The target was an integrase zinc-binding domain-containing protein from Elysia crispata, and the binder was a nanobody. The site combined helices, short strands and the loops between them.

Target sequence: MPVSAADIAAETKKDPTLAGVLQFTQNGWPSYVDEENLKPYFQRKEELTVESGVLQWGLRVIIPQKFRQRMLQELYENHQGMNKTKAIARSYVYWPNLDRDIETYGKRM

Starting nanobody: EVQLVESGGGLVQTGDSLRLSCAASGSIFEYYVQAWFRQAPGKQRELVARVSKLIFNWYADFAKVRFTISRDTAKQTVYLQMSSLRPEDTAVYYCAVARDDKDYWGQGTQVTVSS

Predicted complex (target, then binder):
Amino acid sequence: MPVSAADIAAETKKDPTLAGVLQFTQNGWPSYVDEENLKPYFQRKEELTVESGVLQWGLRVIIPQKFRQRMLQELYENHQGMNKTKAIARSYVYWPNLDRDIETYGKRM
Amino acid sequence: EVQLVESGGGLVQTGDSLRLSCAASGSIFEYYVQAWFRQAPGKQRELVARVSKLIFNWYADFAKVRFTISRDTAKQTVYLQMSSLRPEDTAVYYCAVARDDKDYWGQGTQVTVSS
């Protein structure tokens, strides 16, 4: 059963990195960020939006850390090859190092 | 390349229903994200509804009860069924699809709801 929008929104507020991204996207970003985990989002800040507590980069939903393993499992359920899985994932979701996480998960299969 | 053409917009009265269609020139596979957005004059474009197989379907608060997004893969068409329309729903409605790191947008269809 897929993770709901409400689950994503609730977890986004709790996620150590995404809670900060949420605040900055809603209230404005500083001119620079020191924390490495924030830098990928800072680089994309003009394309980030918030919809009912869910962060998005363009049409992609930003997935909190807690749900990333489950998302990877669902992406591979149709027994697609690694390259196709990356292409599909890039259409739906974003998080830093998404491609690397897809590769790592695929190697364990 | 995917090309999207919206239709079904028009002038309706408060309380009416309206069905928007978005015809795609390419395949709509179960792995594509399909969405409807709207933009009223002087306002930012906002998400109305999103559908995909992999992650949740999502509706904006204003649409949760009154609007339904659906797909007909045989016709390569995405629909937005709108009911109980209000003047606040007046906007240009856009169909959008995400595929392979690219976003595709239609030209939009005008919906005007009179009081």

Residues were numbered sequentially along each chain, without an antibody scheme. All structures and outcomes described here were computed, and none was measured.

In the starting model, the nanobody's CDR1 and CDR2 met target Y92, CDR2 reached target V61, M71 and the N-terminal region, and CDR3 lay against target L59, R60 and S91. Each candidate was compared with the baseline, the best design up to that point. Mutations always refer to the nanobody.

## Candidate 1: CDR1

Y31N left predicted affinity about the same, and the baseline stood. The tyrosine had made no steady contact. N31 formed a backbone hydrogen bond to target Y92 while neighbouring Y32 lost its own, suggesting an even trade.

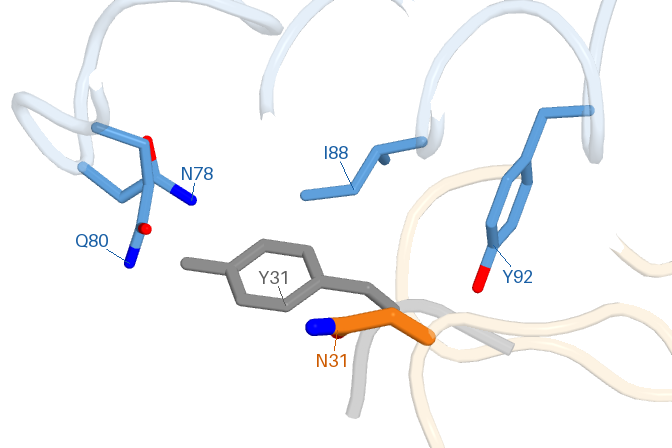
Y31N near target I88 and Y92, with the old side chain gray, the new one orange and target residues blue. Dashes in these pictures mark polar contacts in a single prediction; the text follows the consensus of the predictions, so the two can differ.

## Candidate 2: CDR1 and CDR2

Y31K, R50V and F56I together were predicted to weaken binding greatly and were dropped. No reliable complex emerged. Valine could not reproduce R50's hydrogen bonds to target Q56 and the L59 backbone, and isoleucine removed the ring lying against target S4, A5 and I8. Either might have mattered.

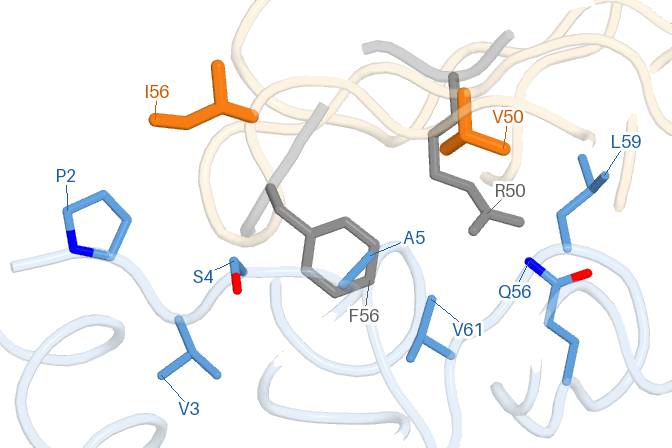
F56I and R50V beside target S4, A5, Q56 and L59.

## Candidate 3: the base of CDR3

With A96P, predicted affinity rose, giving a new baseline. Both residues rested on target L59. Nanobody Y32 gained contact with target H79 but lost its bond to Y92. The contacts offered no clear explanation, though proline may have stiffened the base of the loop.

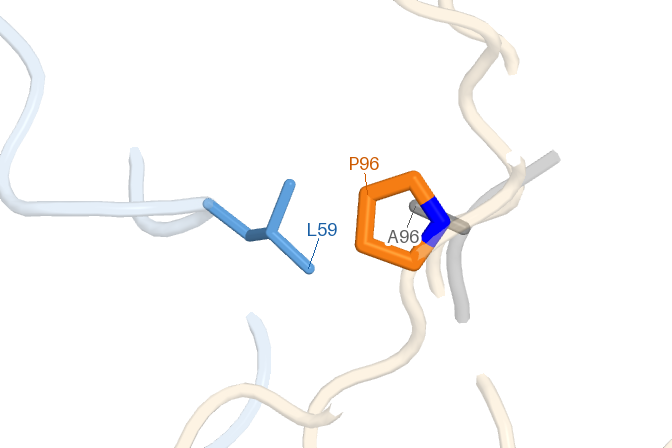
A96P against target L59.

## Candidate 4: all three loops

Y32N, L54Y, D100L and D101E made no appreciable difference to predicted affinity and were not kept. N32 hydrogen-bonded to target I88 and S91, Y54 extended to target I88, and E101 reached target R90. L100, however, gave up aspartate's salt bridge with target R90, so gains and losses perhaps cancelled.

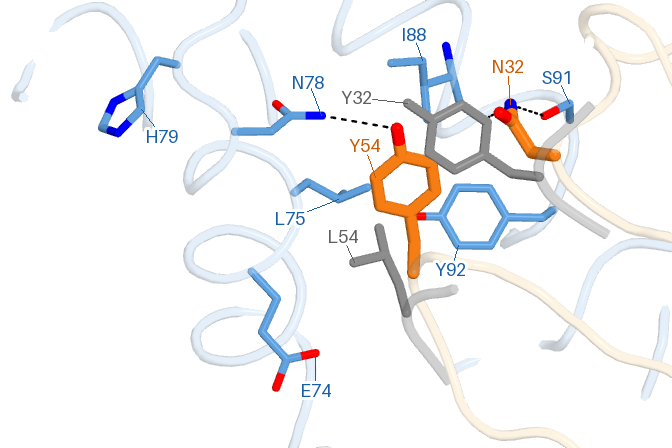
L54Y and Y32N near target H79, I88, S91 and Y92.

## Candidate 5: position 98

Predicted affinity fell sharply with A98Q, which was rejected. The alanine had touched target L59 and S91. Glutamine added target R60 and a hydrogen bond to the S91 backbone, but nanobody D100 and D103 lost their bonds to target S91 and L59, respectively. In this background, the longer side chain may have displaced its neighbours.

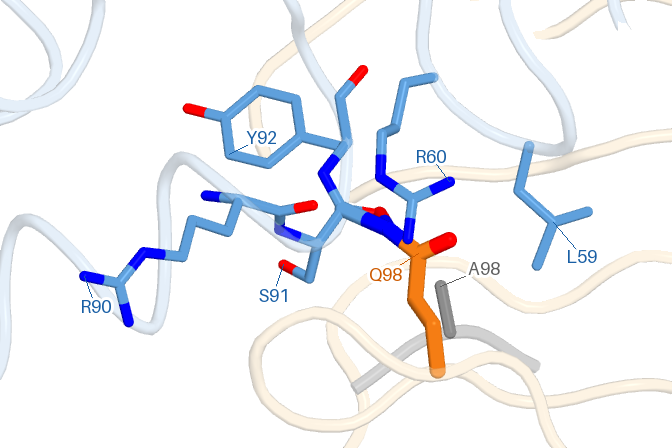
A98Q among target L59, R60 and S91.

## Candidate 6: position 103

D103E was expected to reduce affinity and was discarded. Glutamate kept the salt bridge with target R60 and the bond to the L59 backbone, yet nanobody A98 left target L59 and D101 left target W57. With charge conserved, the extra length probably shifted the loop.

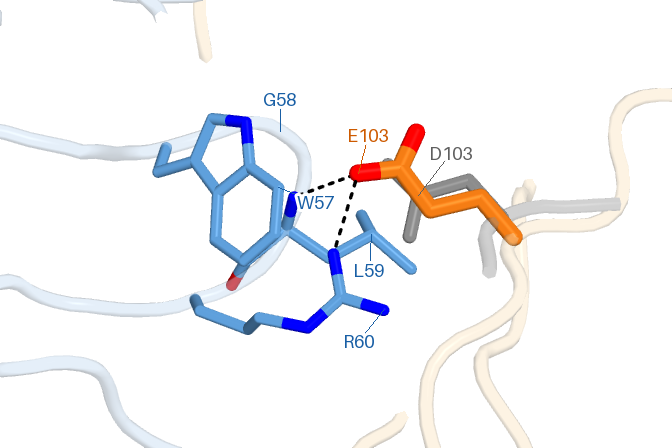
D103E beside target G58, L59 and R60.

## Candidate 7: CDR2 and CDR3

The combination of R50Y, P96D, D100Y and D101N was expected to hurt considerably, leaving the baseline in place. Its placement was uncertain. Plausible causes included putting a charge beside hydrophobic target L59 and removing D100's salt bridge with target R90.

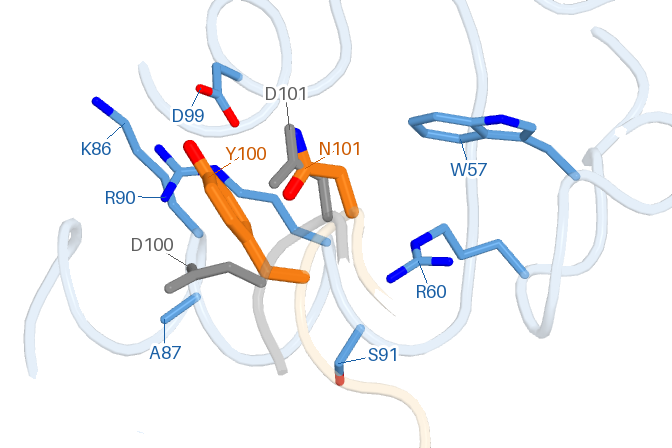
D100Y and D101N near target W57, R60, R90 and S91, with the variant overlaid on the earlier design's pose.

## Candidate 8: all three loops

Y32A, W58L and D101G were predicted to strengthen binding and entered the baseline. Position 32 moved from target H79 and I88 to Y92. L58 met target E51 and V54, where tryptophan had touched S52, and G101 exchanged contact with target W57 for a backbone bond to S91. Smaller residues may have allowed a closer fit, although none was tested alone.

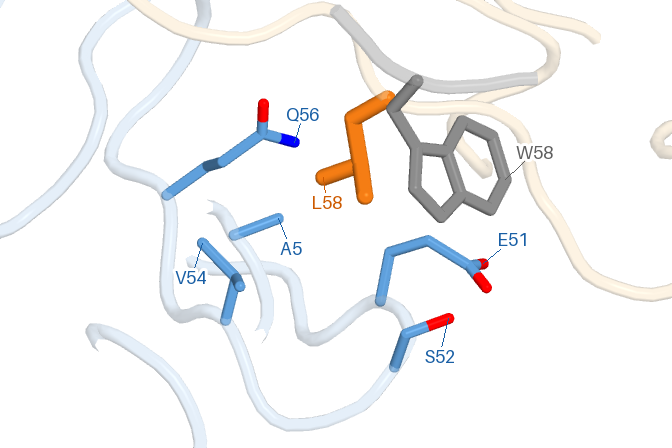
W58L beside target E51, S52 and V54.

## Candidate 9: position 96

P96F gave a much lower predicted affinity, so proline stayed. Phenylalanine still touched target L59, but nanobody L47, R50 and L58 lost contact with target E51, Q56 and V54, respectively. The bulky ring may have tilted the nanobody away from these strands.

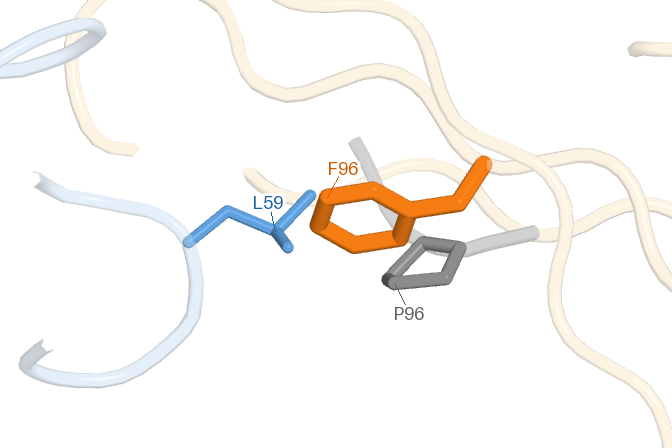
P96F against target L59.

## Candidate 10: position 54

L54V was expected to hurt and was set aside. Both side chains lay against target Y92, so the contacts did not explain the decline. Valine possibly covered less of the aromatic ring.

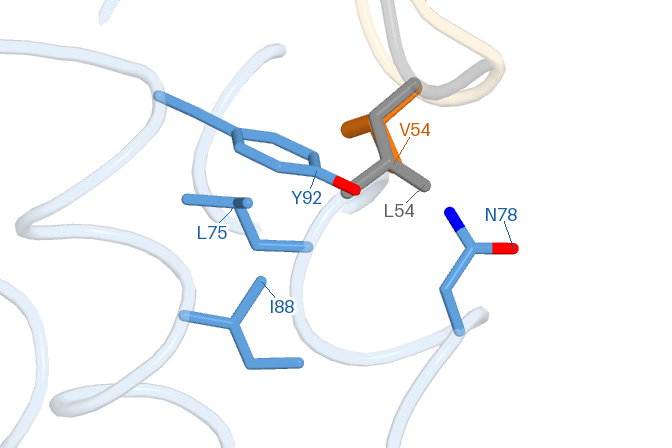
L54V near target L75, I88 and Y92.

## Candidate 11: all three loops

Predicted affinity was higher with Y31N, V33P, I55L and A98Q, and all were carried forward. N31 gained a backbone bond to target Y92, P33 added target S91 to valine's contact with Y92, and L55 reached target Y92 as well as V61 and M71. Q98 hydrogen-bonded to both the side chain and backbone of target S91. Since A98Q alone had been predicted to hurt an earlier baseline, its effect apparently depended on the surrounding residues.

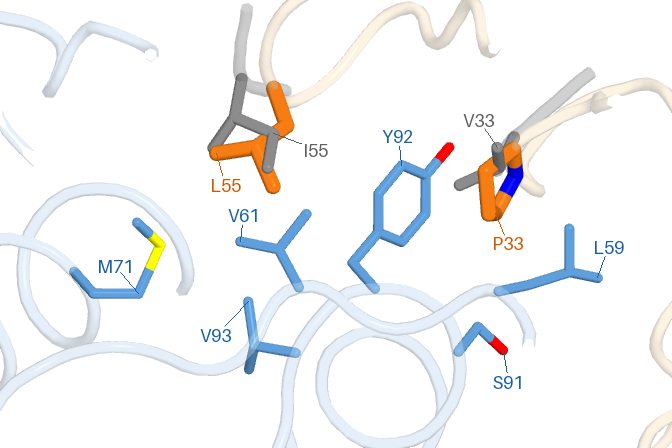
I55L and V33P among target V61, M71, S91 and Y92.

## Candidate 12: all three loops

P33N, L55I, L58M and G101Y lowered predicted affinity steeply and were abandoned. N33 bonded to the backbones of target L59 and S91, and Y101 lay against target W57, R60 and R90. However, I55 left target Y92, P96 left target L59, and Q98 lost its bond to the target S91 backbone. The new contacts seemingly came at the expense of better ones.

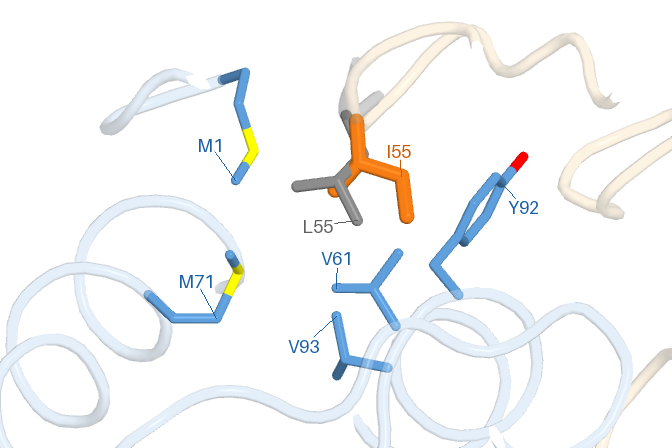
L55I near target M1, V61, M71 and Y92.

## Candidate 13: CDR2

S52R, L54V and L55V were expected to reduce affinity severely, and the baseline was retained. The complex could not be modelled with confidence. All the original residues had touched target Y92; arginine may have crowded it while the shorter valines left gaps.

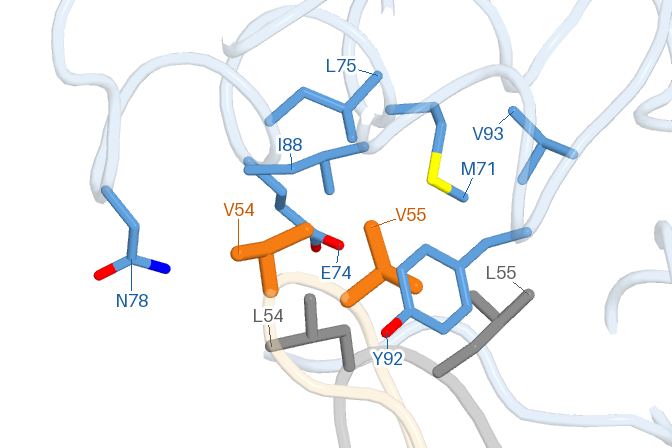
L54V and L55V near target M71, L75 and Y92.

## Candidate 14: CDR1 and CDR2

With P33K, L58S and Y59K, predicted affinity was far lower, and none was adopted. No dependable binding arrangement was found. Lysine introduced a charge where P33 had met target S91 and Y92, and serine removed hydrophobic bulk beside target V54, both plausible costs. Nanobody Y59 had only grazed the target.

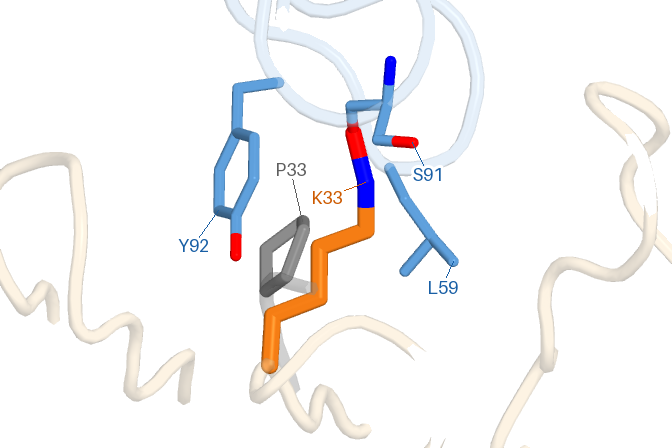
P33K beside target L59, S91 and Y92.

## Candidate 15: CDR1 and CDR2

I28N, S52A and L54I were expected to enhance affinity and became the baseline. N28 merely brushed target S91, while A52 and I54 stayed against target Y92. Nanobody P33 gained target L59, although R50 lost its hydrogen bonds to target Q56 and L59. Better nonpolar packing around the tyrosine may have outweighed that loss.

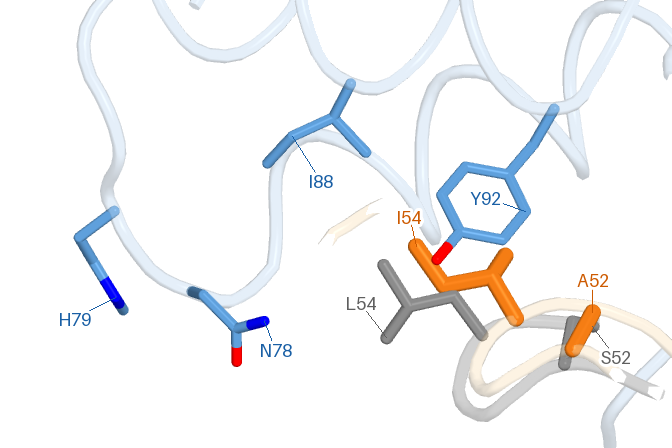
L54I and S52A near target I88 and Y92.

## Candidate 16: all three loops

Predicted affinity fell with N31Q, K53R and P96F, which were not retained. Positions 31 and 53 remained marginal to the interface. F96 kept contact with target L59, but nanobody F37 left target T49 and Q98 lost its bond to the target S91 backbone. Phenylalanine was the likeliest cause, given its earlier result alone.

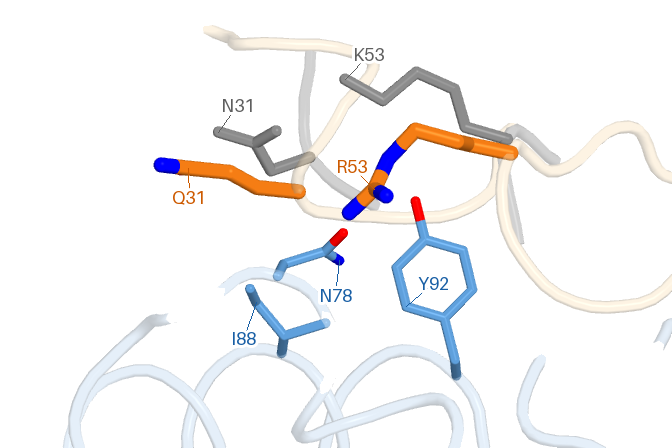
N31Q and K53R near target N78, I88 and Y92.

## Candidate 17: all three loops

P33K, I54S and D103R were predicted to weaken binding drastically and were rejected. The model gave no trustworthy placement. R103 reversed the charge that had paired with target R60, probably creating repulsion, while K33 and S54 replaced nonpolar partners of target Y92.

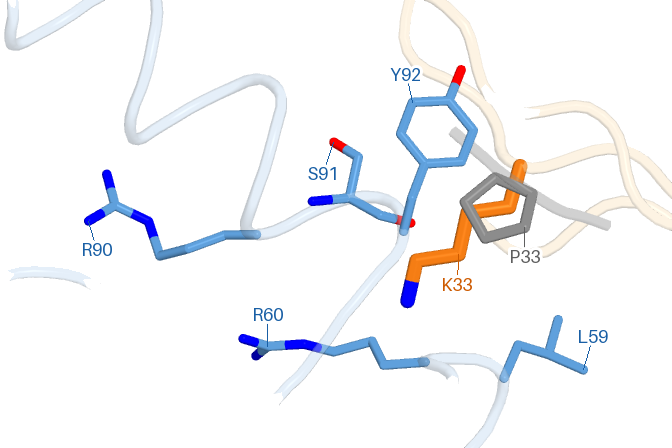
P33K near target L59, R60, S91 and Y92.

## Candidate 18: CDR1 and CDR2

P33S, I54R and L58R brought a large fall in predicted affinity, so the baseline held. R58 formed a salt bridge with target E51 but left V54, and R54 touched target I88 and Y92. S33 barely reached the surface, and nanobody A32 and A52 lost target Y92. The new ion pair apparently could not compensate for the lost packing.

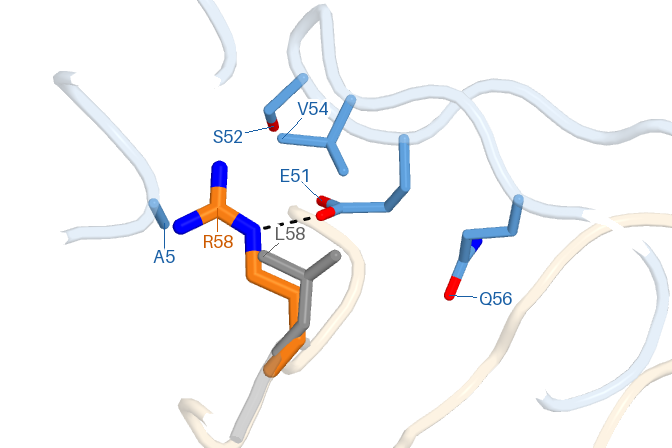
L58R beside target E51, S52 and V54.

## The resulting design

Candidate 15 was the best overall, with a confidently modelled interface and a far higher predicted affinity than the starting nanobody. It carried I28N, Y31N, Y32A, V33P, S52A, L54I, I55L, W58L, A96P, A98Q and D101G.

Final nanobody: EVQLVESGGGLVQTGDSLRLSCAASGSNFENAPQAWFRQAPGKQRELVARVAKILFNLYADFAKVRFTISRDTAKQTVYLQMSSLRPEDTAVYYCPVQRDGKDYWGQGTQVTVSS

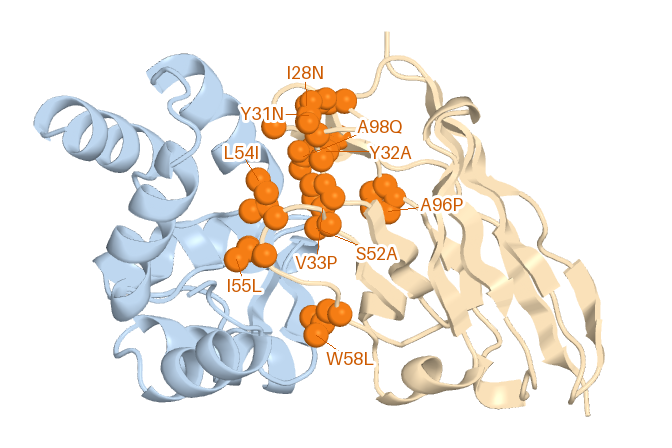
The final complex, with the target pale blue, the nanobody pale orange and side chains that differ from the start as orange spheres.

The predictions favored a nonpolar enclosure of target Y92, supplied by nanobody P33, A52 and I54. Nanobody L55 covered target V61 and M71, aromatic F56 met the N-terminal region, and L58 lay against target E51 and V54. In CDR3, they favored compact P96 against target L59 and the short acid D103 between the target L59 backbone and R60. Q98 bonded to target S91, and G101 offered its backbone to target R60, but glutamine was favorable only in the company of other changes. Many of these preferences rested on combined mutations.

Single mutations argued against phenylalanine at 96, valine at 54 and glutamate at 103. Less directly, the predictions disfavored polar or charged residues at 33 and 58 and a positive charge facing target R60. Overall, they favored preserving close packing around target L59 and Y92 over adding polar contacts that disturbed it.